Substitutions in a minibinder against a DUF433 domain-containing protein

The surface this binder covers on its target, a bacterial DUF433 domain-containing protein, is mostly helical. Leucines and alanines make up much of it, alongside a short loop and a few charged side chains. The binder has 88 residues and meets this surface with its first and fourth helices.

Target sequence: MQWRNQIERNPRIMCGKPVIKGTRITVELIVEMLGAGSTEQDILASYPHLKPEHVRAALAFAAASLASDEVILLDEQVA

Starting binder: KGERRARMRRTLELIRLMLIRTVEVMSNPNDQEAKQKMKDLVKELEKVADKKDVDKLADAFEKFAKEPSKDLSDVIRALIKILRKALK

A model of the two together, with the target as the first chain:
Amino acid sequence: MQWRNQIERNPRIMCGKPVIKGTRITVELIVEMLGAGSTEQDILASYPHLKPEHVRAALAFAAASLASDEVILLDEQVA
Amino acid sequence: KGERRARMRRTLELIRLMLIRTVEVMSNPNDQEAKQKMKDLVKELEKVADKKDVDKLADAFEKFAKEPSKDLSDVIRALIKILRKALK
Repeated sequence: MQWRNQIERNPRIMCGKPVIKGTRITVELIVEMLGAGSTEQDILASYPHLKPEHVRAALAFAAASLASDEVILLDEQVA
Repeated sequence: KGERRARMRRTLELIRLMLIRTVEVMSNPNDQEAKQKMKDLVKELEKVADKKDVDKLADAFEKFAKEPSKDLSDVIRALIKILRKALK
């Protein structure tokens, strides 16, 4: 719910990957940086047009994505 | 075979719910209901995931809940570790 107004997919932006609305910054990149040890503050410093609510939106979108079997299929494809 | 898939689906569901609680605490650090729900989810996760990994997650979340502007990456890293084990 919180992420619906802040995440978009556009085929012309990053091949349709989920991005922060109005940017080319993907949900994938935000989650990747957090998993690699970057703090929220590090992310916001690297991308000055991002706000704390964007990081929250990216995590909420990732949570919604885990509700589907797509995670299993994607893991088989990428790994 | 069916048992392994059921455990994986339950683990993924718990991780999903834990991410939601983490976002709620980020949005309102005084959300005691979200913090309590996370504690309940940790107990459920202990039933299906490695106890040492779950203990690390619980410790990371406790620190994060005290000061949500810090330690978010430790919570996310701990969740990712459990997720990866659930997938294989």

All structures and changes in binding described here come from a computational model, and none is measured. Each candidate is made from the best design so far, called the parent, and compared with it. Substitutions are always in the binder.

1. Does L19Y with S27D improve binding, or is the pair a liability? Result: It is a predicted liability. In the parent's first helix, L19 rests against target A63 and S27 grazes target R56. The candidate cannot be placed on the target with confidence, so its contacts are unknown. Tyrosine may be too bulky for the space beside the alanine, but its effect cannot be separated from that of the aspartate. The parent stays.

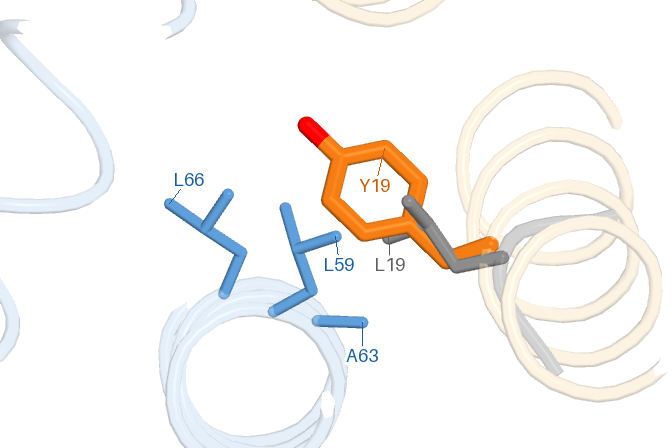
L19Y beside target L59, A63 and L66, with the old side chain in gray, the new one in orange and target residues in blue. These views use one predicted model apiece and draw its polar contacts as dashes; the text follows the consensus of the predictions, so the two can differ.

2. Is I76R with R77E affinity-enhancing, affinity-reducing or affinity-neutral? Result: Affinity-reducing, by prediction. On the parent's fourth helix, I76 lies against target L34 and L59, while R77 skims target G35, A36 and G37. No reliable pose emerges for the candidate. Pressing a charged arginine against two leucines is probably costly, although the charge reversal next door could also contribute. Both substitutions are dropped.

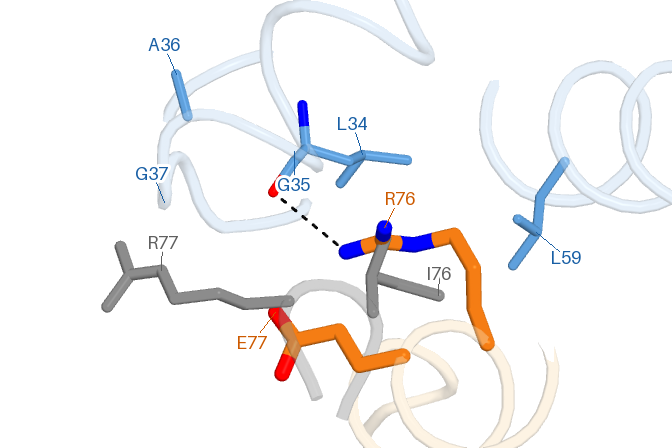
I76R and R77E with target L34, G35, A36, G37 and L59.

3. Does the L12K candidate retain, exceed or fall short of the parent's binding? Result: It is predicted to exceed it. Leucine and lysine alike only brush target L66 from this first-helix position, so the contacts do not explain the gain. One possibility is that a positive charge suits the acidic stretch around target D69 and E70. L12K is carried forward.

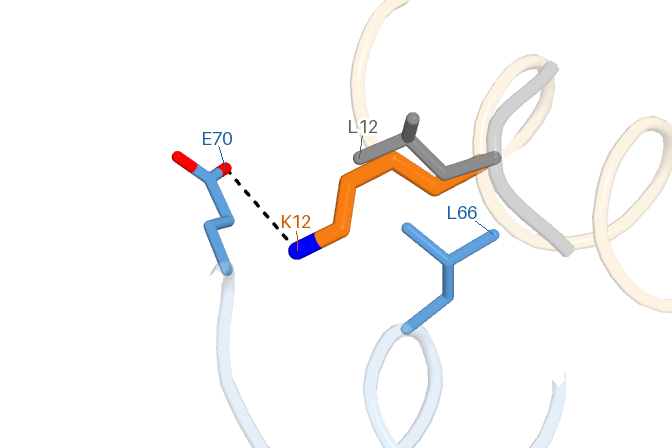
L12K with target L66 and E70.

4. Does M8R with V23I make the binder less effective at binding the target? Result: No; it is modelled as about equally effective. Both sites are in the first helix, where position 8 has no lasting target contact before or after. Binder V23 sits against target R56 and L59, and I23 against target L59 and A60. The site seems to accept one extra carbon on a similarly branched side chain, with no evident benefit. The parent is unchanged.

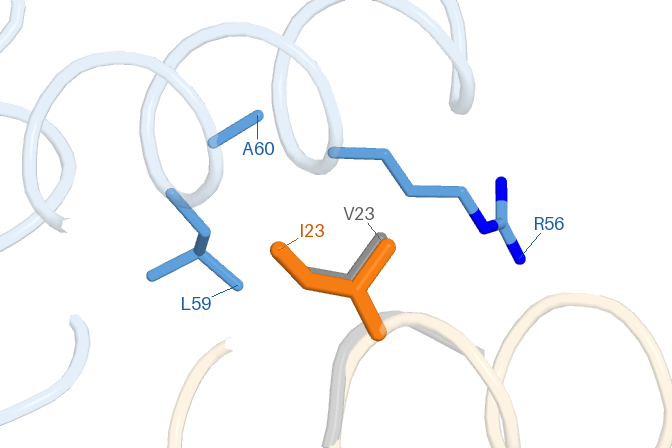
V23I with target R56, L59 and A60.

5. Does T11I with K88Q hurt or help binding? Result: Neither, in the prediction. Position 11 in the first helix and position 88 at the binder's tail make no steady contact with the target in either design. A salt bridge appears elsewhere, between binder R84 and target E76, but brings no clear overall advantage. Neither substitution is kept here.

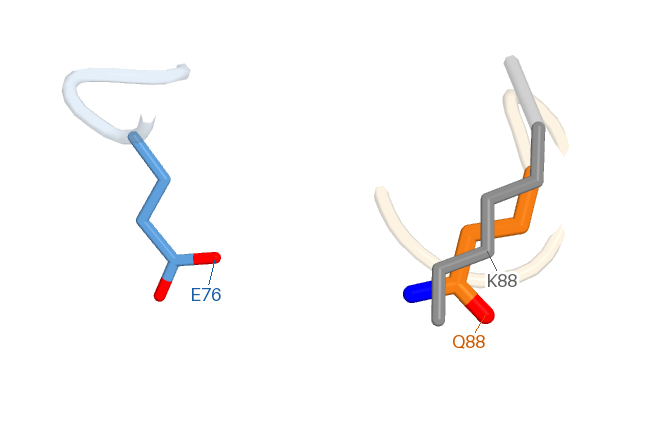
K88Q with target E76.

6. Does M26R with S69N improve binding, or is the pair a liability? Result: It is a large predicted liability. In the parent, first-helix M26 leans on target R56 and L59, and fourth-helix S69 lightly touches target T39 and E40. The candidate's placement is too uncertain to read contacts from. Replacing a hydrophobic methionine with a positive charge beside a target arginine is a plausible cause, though S69N may share the blame. Both are discarded.

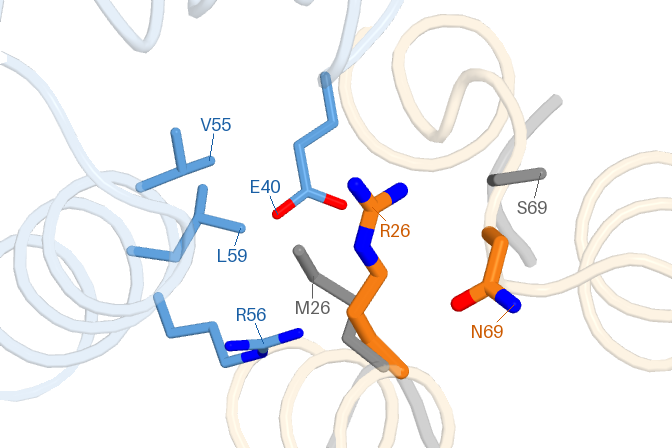
M26R and S69N, laid onto the parent's pose, with target E40, V55, R56 and L59.

7. Is S27N with I80L affinity-enhancing, affinity-reducing or affinity-neutral? Result: Affinity-enhancing, as computed. On the first helix, S27 hardly reaches target R56, whereas the longer N27 forms a hydrogen bond with it. On the fourth, I80 only grazes target V31 and L73, whereas L80, which branches farther from the backbone, settles against both. Binder R77 also gains packing against target G35. Either substitution could account for the gain, and both pass into the new parent.

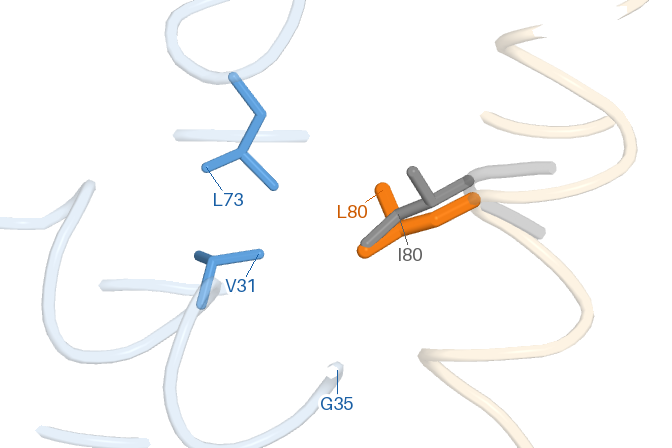
I80L with target V31, G35 and L73.

8. Does the V23M candidate retain, exceed or fall short of the parent's binding? Result: Its predicted binding falls far short. The parent's V23 presses on target L59 from the first helix, and with methionine there the model finds no dependable pose. Since isoleucine is tolerated in candidate 4, the likely reading is that this space fits a compact, branched side chain and cannot house a longer one. Valine stays.

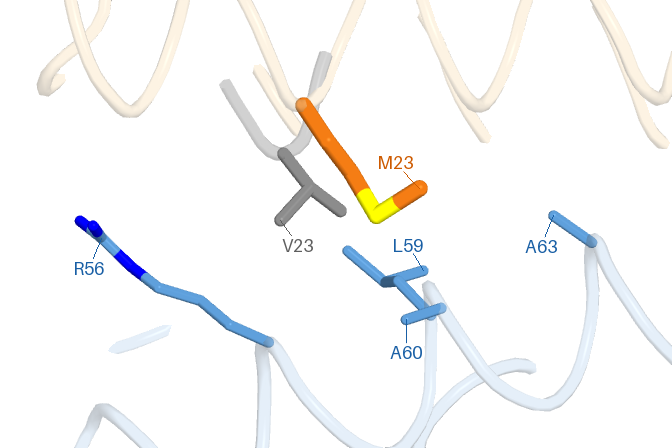
V23M with target R56, L59, A60 and A63.

9. Does L87I make the binder less effective at binding the target? Result: No; it is expected to be about as effective. At the end of the fourth helix, leucine and isoleucine both rest on target L74. They are equal in size and similarly hydrophobic, and this contact appears indifferent to where the side chain branches. The parent keeps L87.

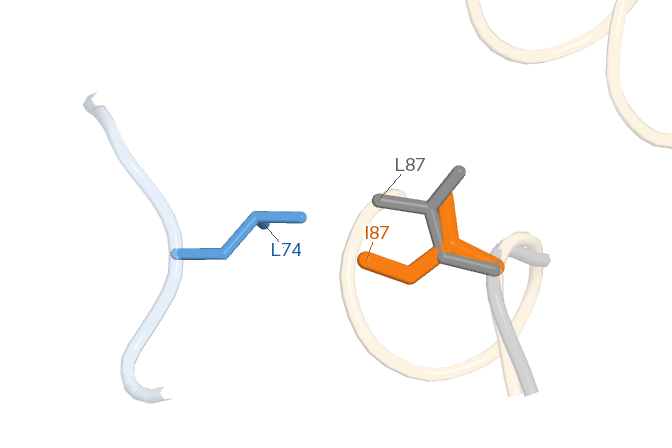
L87I with target L74.

10. Does D71Y hurt or help binding? Result: It helps, according to the model. Neither aspartate nor tyrosine at this fourth-helix position keeps in contact with the target, and elsewhere binder M26 loses its packing against target L59. The contacts therefore leave the improvement unexplained, and any effect of losing a negative charge or adding a ring may be indirect. D71Y joins the parent.

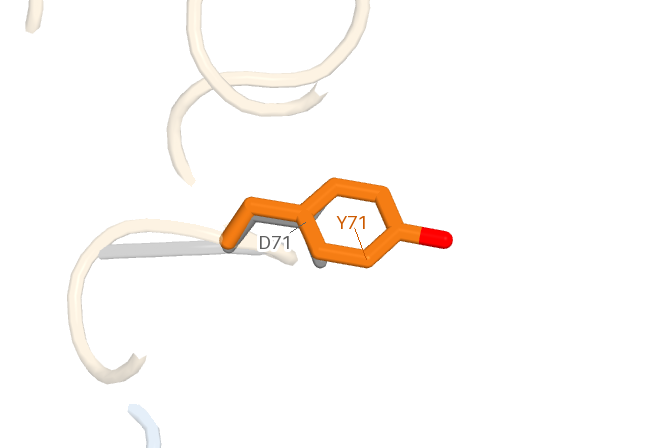
D71Y, with no target residue near enough to be drawn.

11. Does I15L with V23F improve binding, or is the pair a liability? Result: It is a severe liability in the prediction. In the parent's first helix, I15 meets target L66 and V23 meets target L59. The candidate has no trustworthy bound arrangement. Phenylalanine overfilling position 23 would agree with the methionine result, but I15L is not tested alone and may add to the loss. Neither is kept.

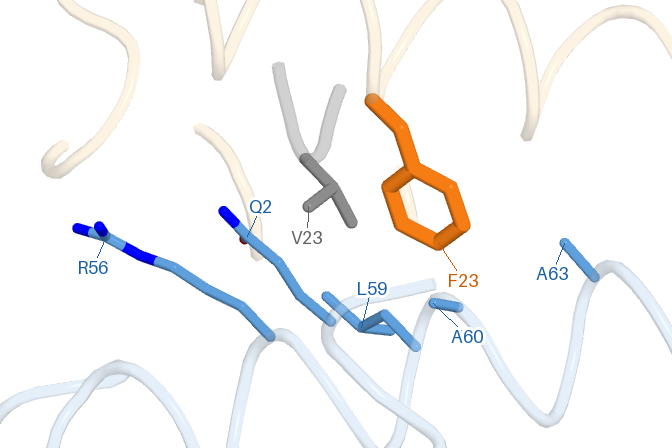
V23F with target Q2, R56, L59, A60 and A63.

12. Is S69K with K88Q affinity-enhancing, affinity-reducing or affinity-neutral? Result: It is predicted to be affinity-enhancing. On the fourth helix, S69 makes glancing contact with target T39, and K69 does so with target T39 and R56. Position 88 still has no steady partner. Such faint contacts offer little explanation. K88Q also belongs to the neutral candidate 5, which hints at a role for S69K, but the parent and accompanying substitution differ there, so the credit stays with the pair. Both are carried forward.

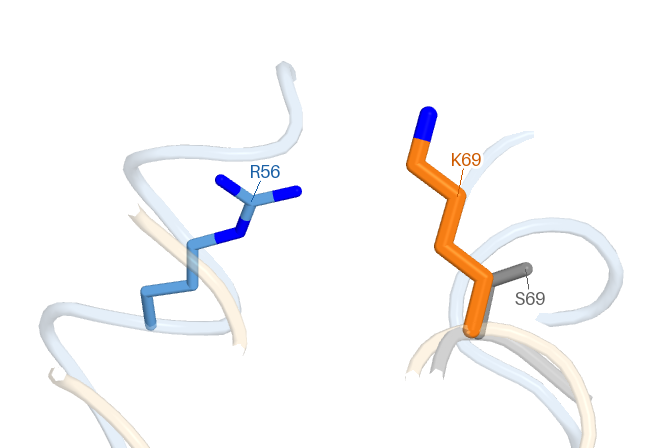
S69K with target R56.

13. Does the R77V candidate retain, exceed or fall short of the parent's binding? Result: It falls short in computed binding. From the fourth helix, R77 lies against target G35 and forms a hydrogen bond to its backbone. Valine keeps the packing, but its side chain cannot make that bond. A new hydrogen bond from binder S73 to the backbone of target G37 apparently does not make up the difference. R77 remains.

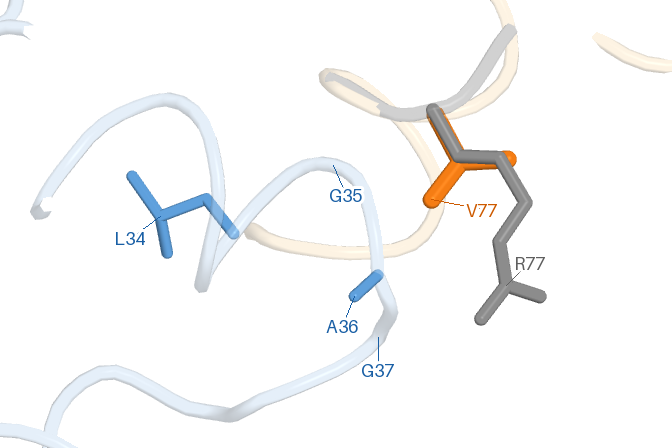
R77V with target L34, G35, A36 and G37.

14. Does K12E make the binder less effective at binding the target? Result: Yes, it is predicted to be far less effective. In the current parent, first-helix K12 forms a salt bridge with target D69. Glutamate loses that bridge and merely brushes target L66, and its negative charge is probably repelled by the aspartate. Together with the gain from L12K, this suggests a preference for positive charge here. Lysine is retained.

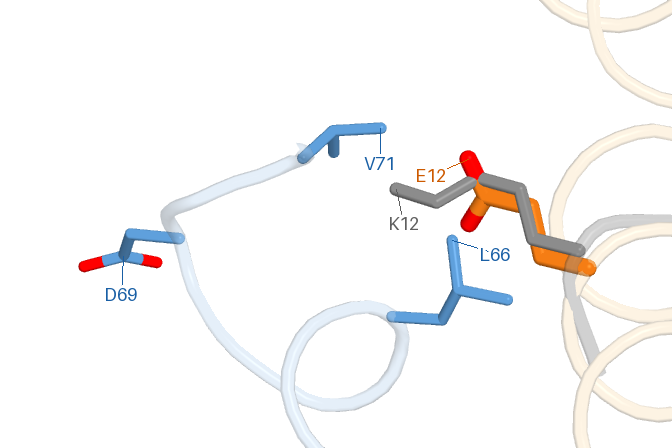
K12E with target L66, D69 and V71.

15. Does R16I hurt or help binding? Result: It hurts modelled binding greatly. Arginine and isoleucine at this first-helix position both lie against target A63, L66 and A67, so the partners alone do not explain the drop. The neighbouring binder residue I15, however, loses its packing on target L66. Perhaps the long, flexible arginine spreads over this patch in a way that the short, branched isoleucine cannot. The parent keeps R16.

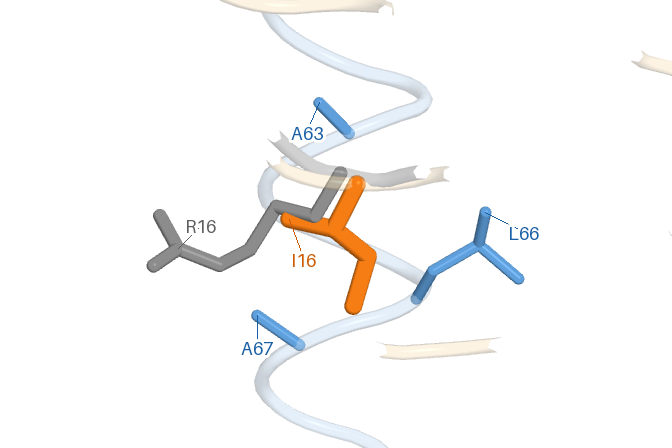
R16I with target A63, L66 and A67.

16. Does M26W with L72I improve binding, or is the pair a liability? Result: It is a major predicted liability. On the first helix, W26 preserves the methionine's backbone hydrogen bond and packing with target R56, and also reaches target E40, V55 and L59. On the fourth, L72 sits firmly against target L34 and L59, which I72 scarcely touches. Binder S73 gains a hydrogen bond to the backbone of target S38, while binder I15 loses its packing on target L66. The bulky ring may shift the binder, the isoleucine may fit poorly, or both. The pair is dropped.

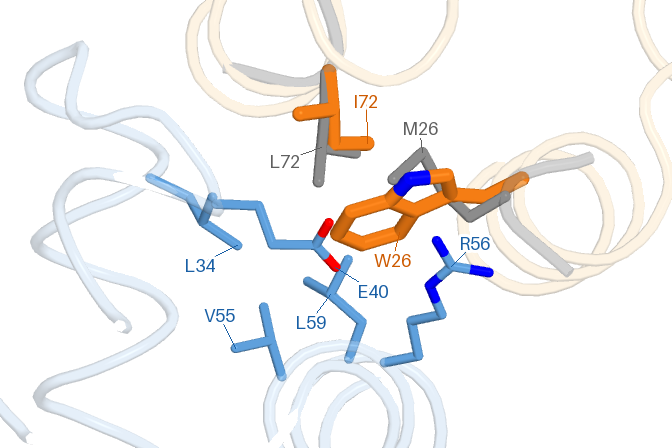
M26W and L72I with target L34, E40, V55, R56 and L59.

The best design overall is candidate 12, which carries L12K, S27N, S69K, D71Y, I80L and K88Q. Its predicted binding is far better than that of the starting binder, and its interface is modelled with confidence.

Final binder: KGERRARMRRTKELIRLMLIRTVEVMNNPNDQEAKQKMKDLVKELEKVADKKDVDKLADAFEKFAKEPKKYLSDVIRALLKILRKALQ

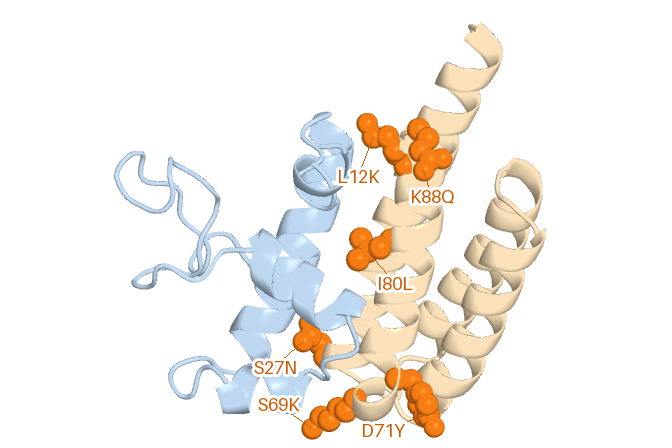
The whole final complex, with the target in pale blue, the binder in pale orange and side chains that differ from the start as orange spheres.

Against this target, the predictions favor two helices bearing closely fitted hydrophobic side chains. On the binder's first helix, I15 covers target L66, L19 covers target A62 and A63, V23 meets target L59, and M26 lies along target R56. On the fourth, L72 and I76 share target L34 and L59, while L80, L83 and L87 meet target V31, L66 and L74 respectively. Position 23 does best with a compact branched residue, valine or isoleucine, and position 87 accepts leucine or isoleucine.

Around that core, the predictions favor a positive charge at binder position 12 facing target D69, arginine at 16 lying across target A63, L66 and A67, and arginine at 77 bonding to the backbone of target G35. The small binder S73 fits against target G37. Asparagine at 27, bonded to target R56, is favored in combination with leucine at 80. Binder Y71 and the pairing of K69 with Q88 are also preferred, for reasons the contacts do not reveal.

The clearest things to avoid in the binder are a negative charge at 12, isoleucine at 16, a long side chain such as methionine at 23, and valine at 77. Aromatic rings at 19, 23 or 26 and arginine at 26 or 76 also look unfavorable in the predictions, though each is seen only alongside a second substitution.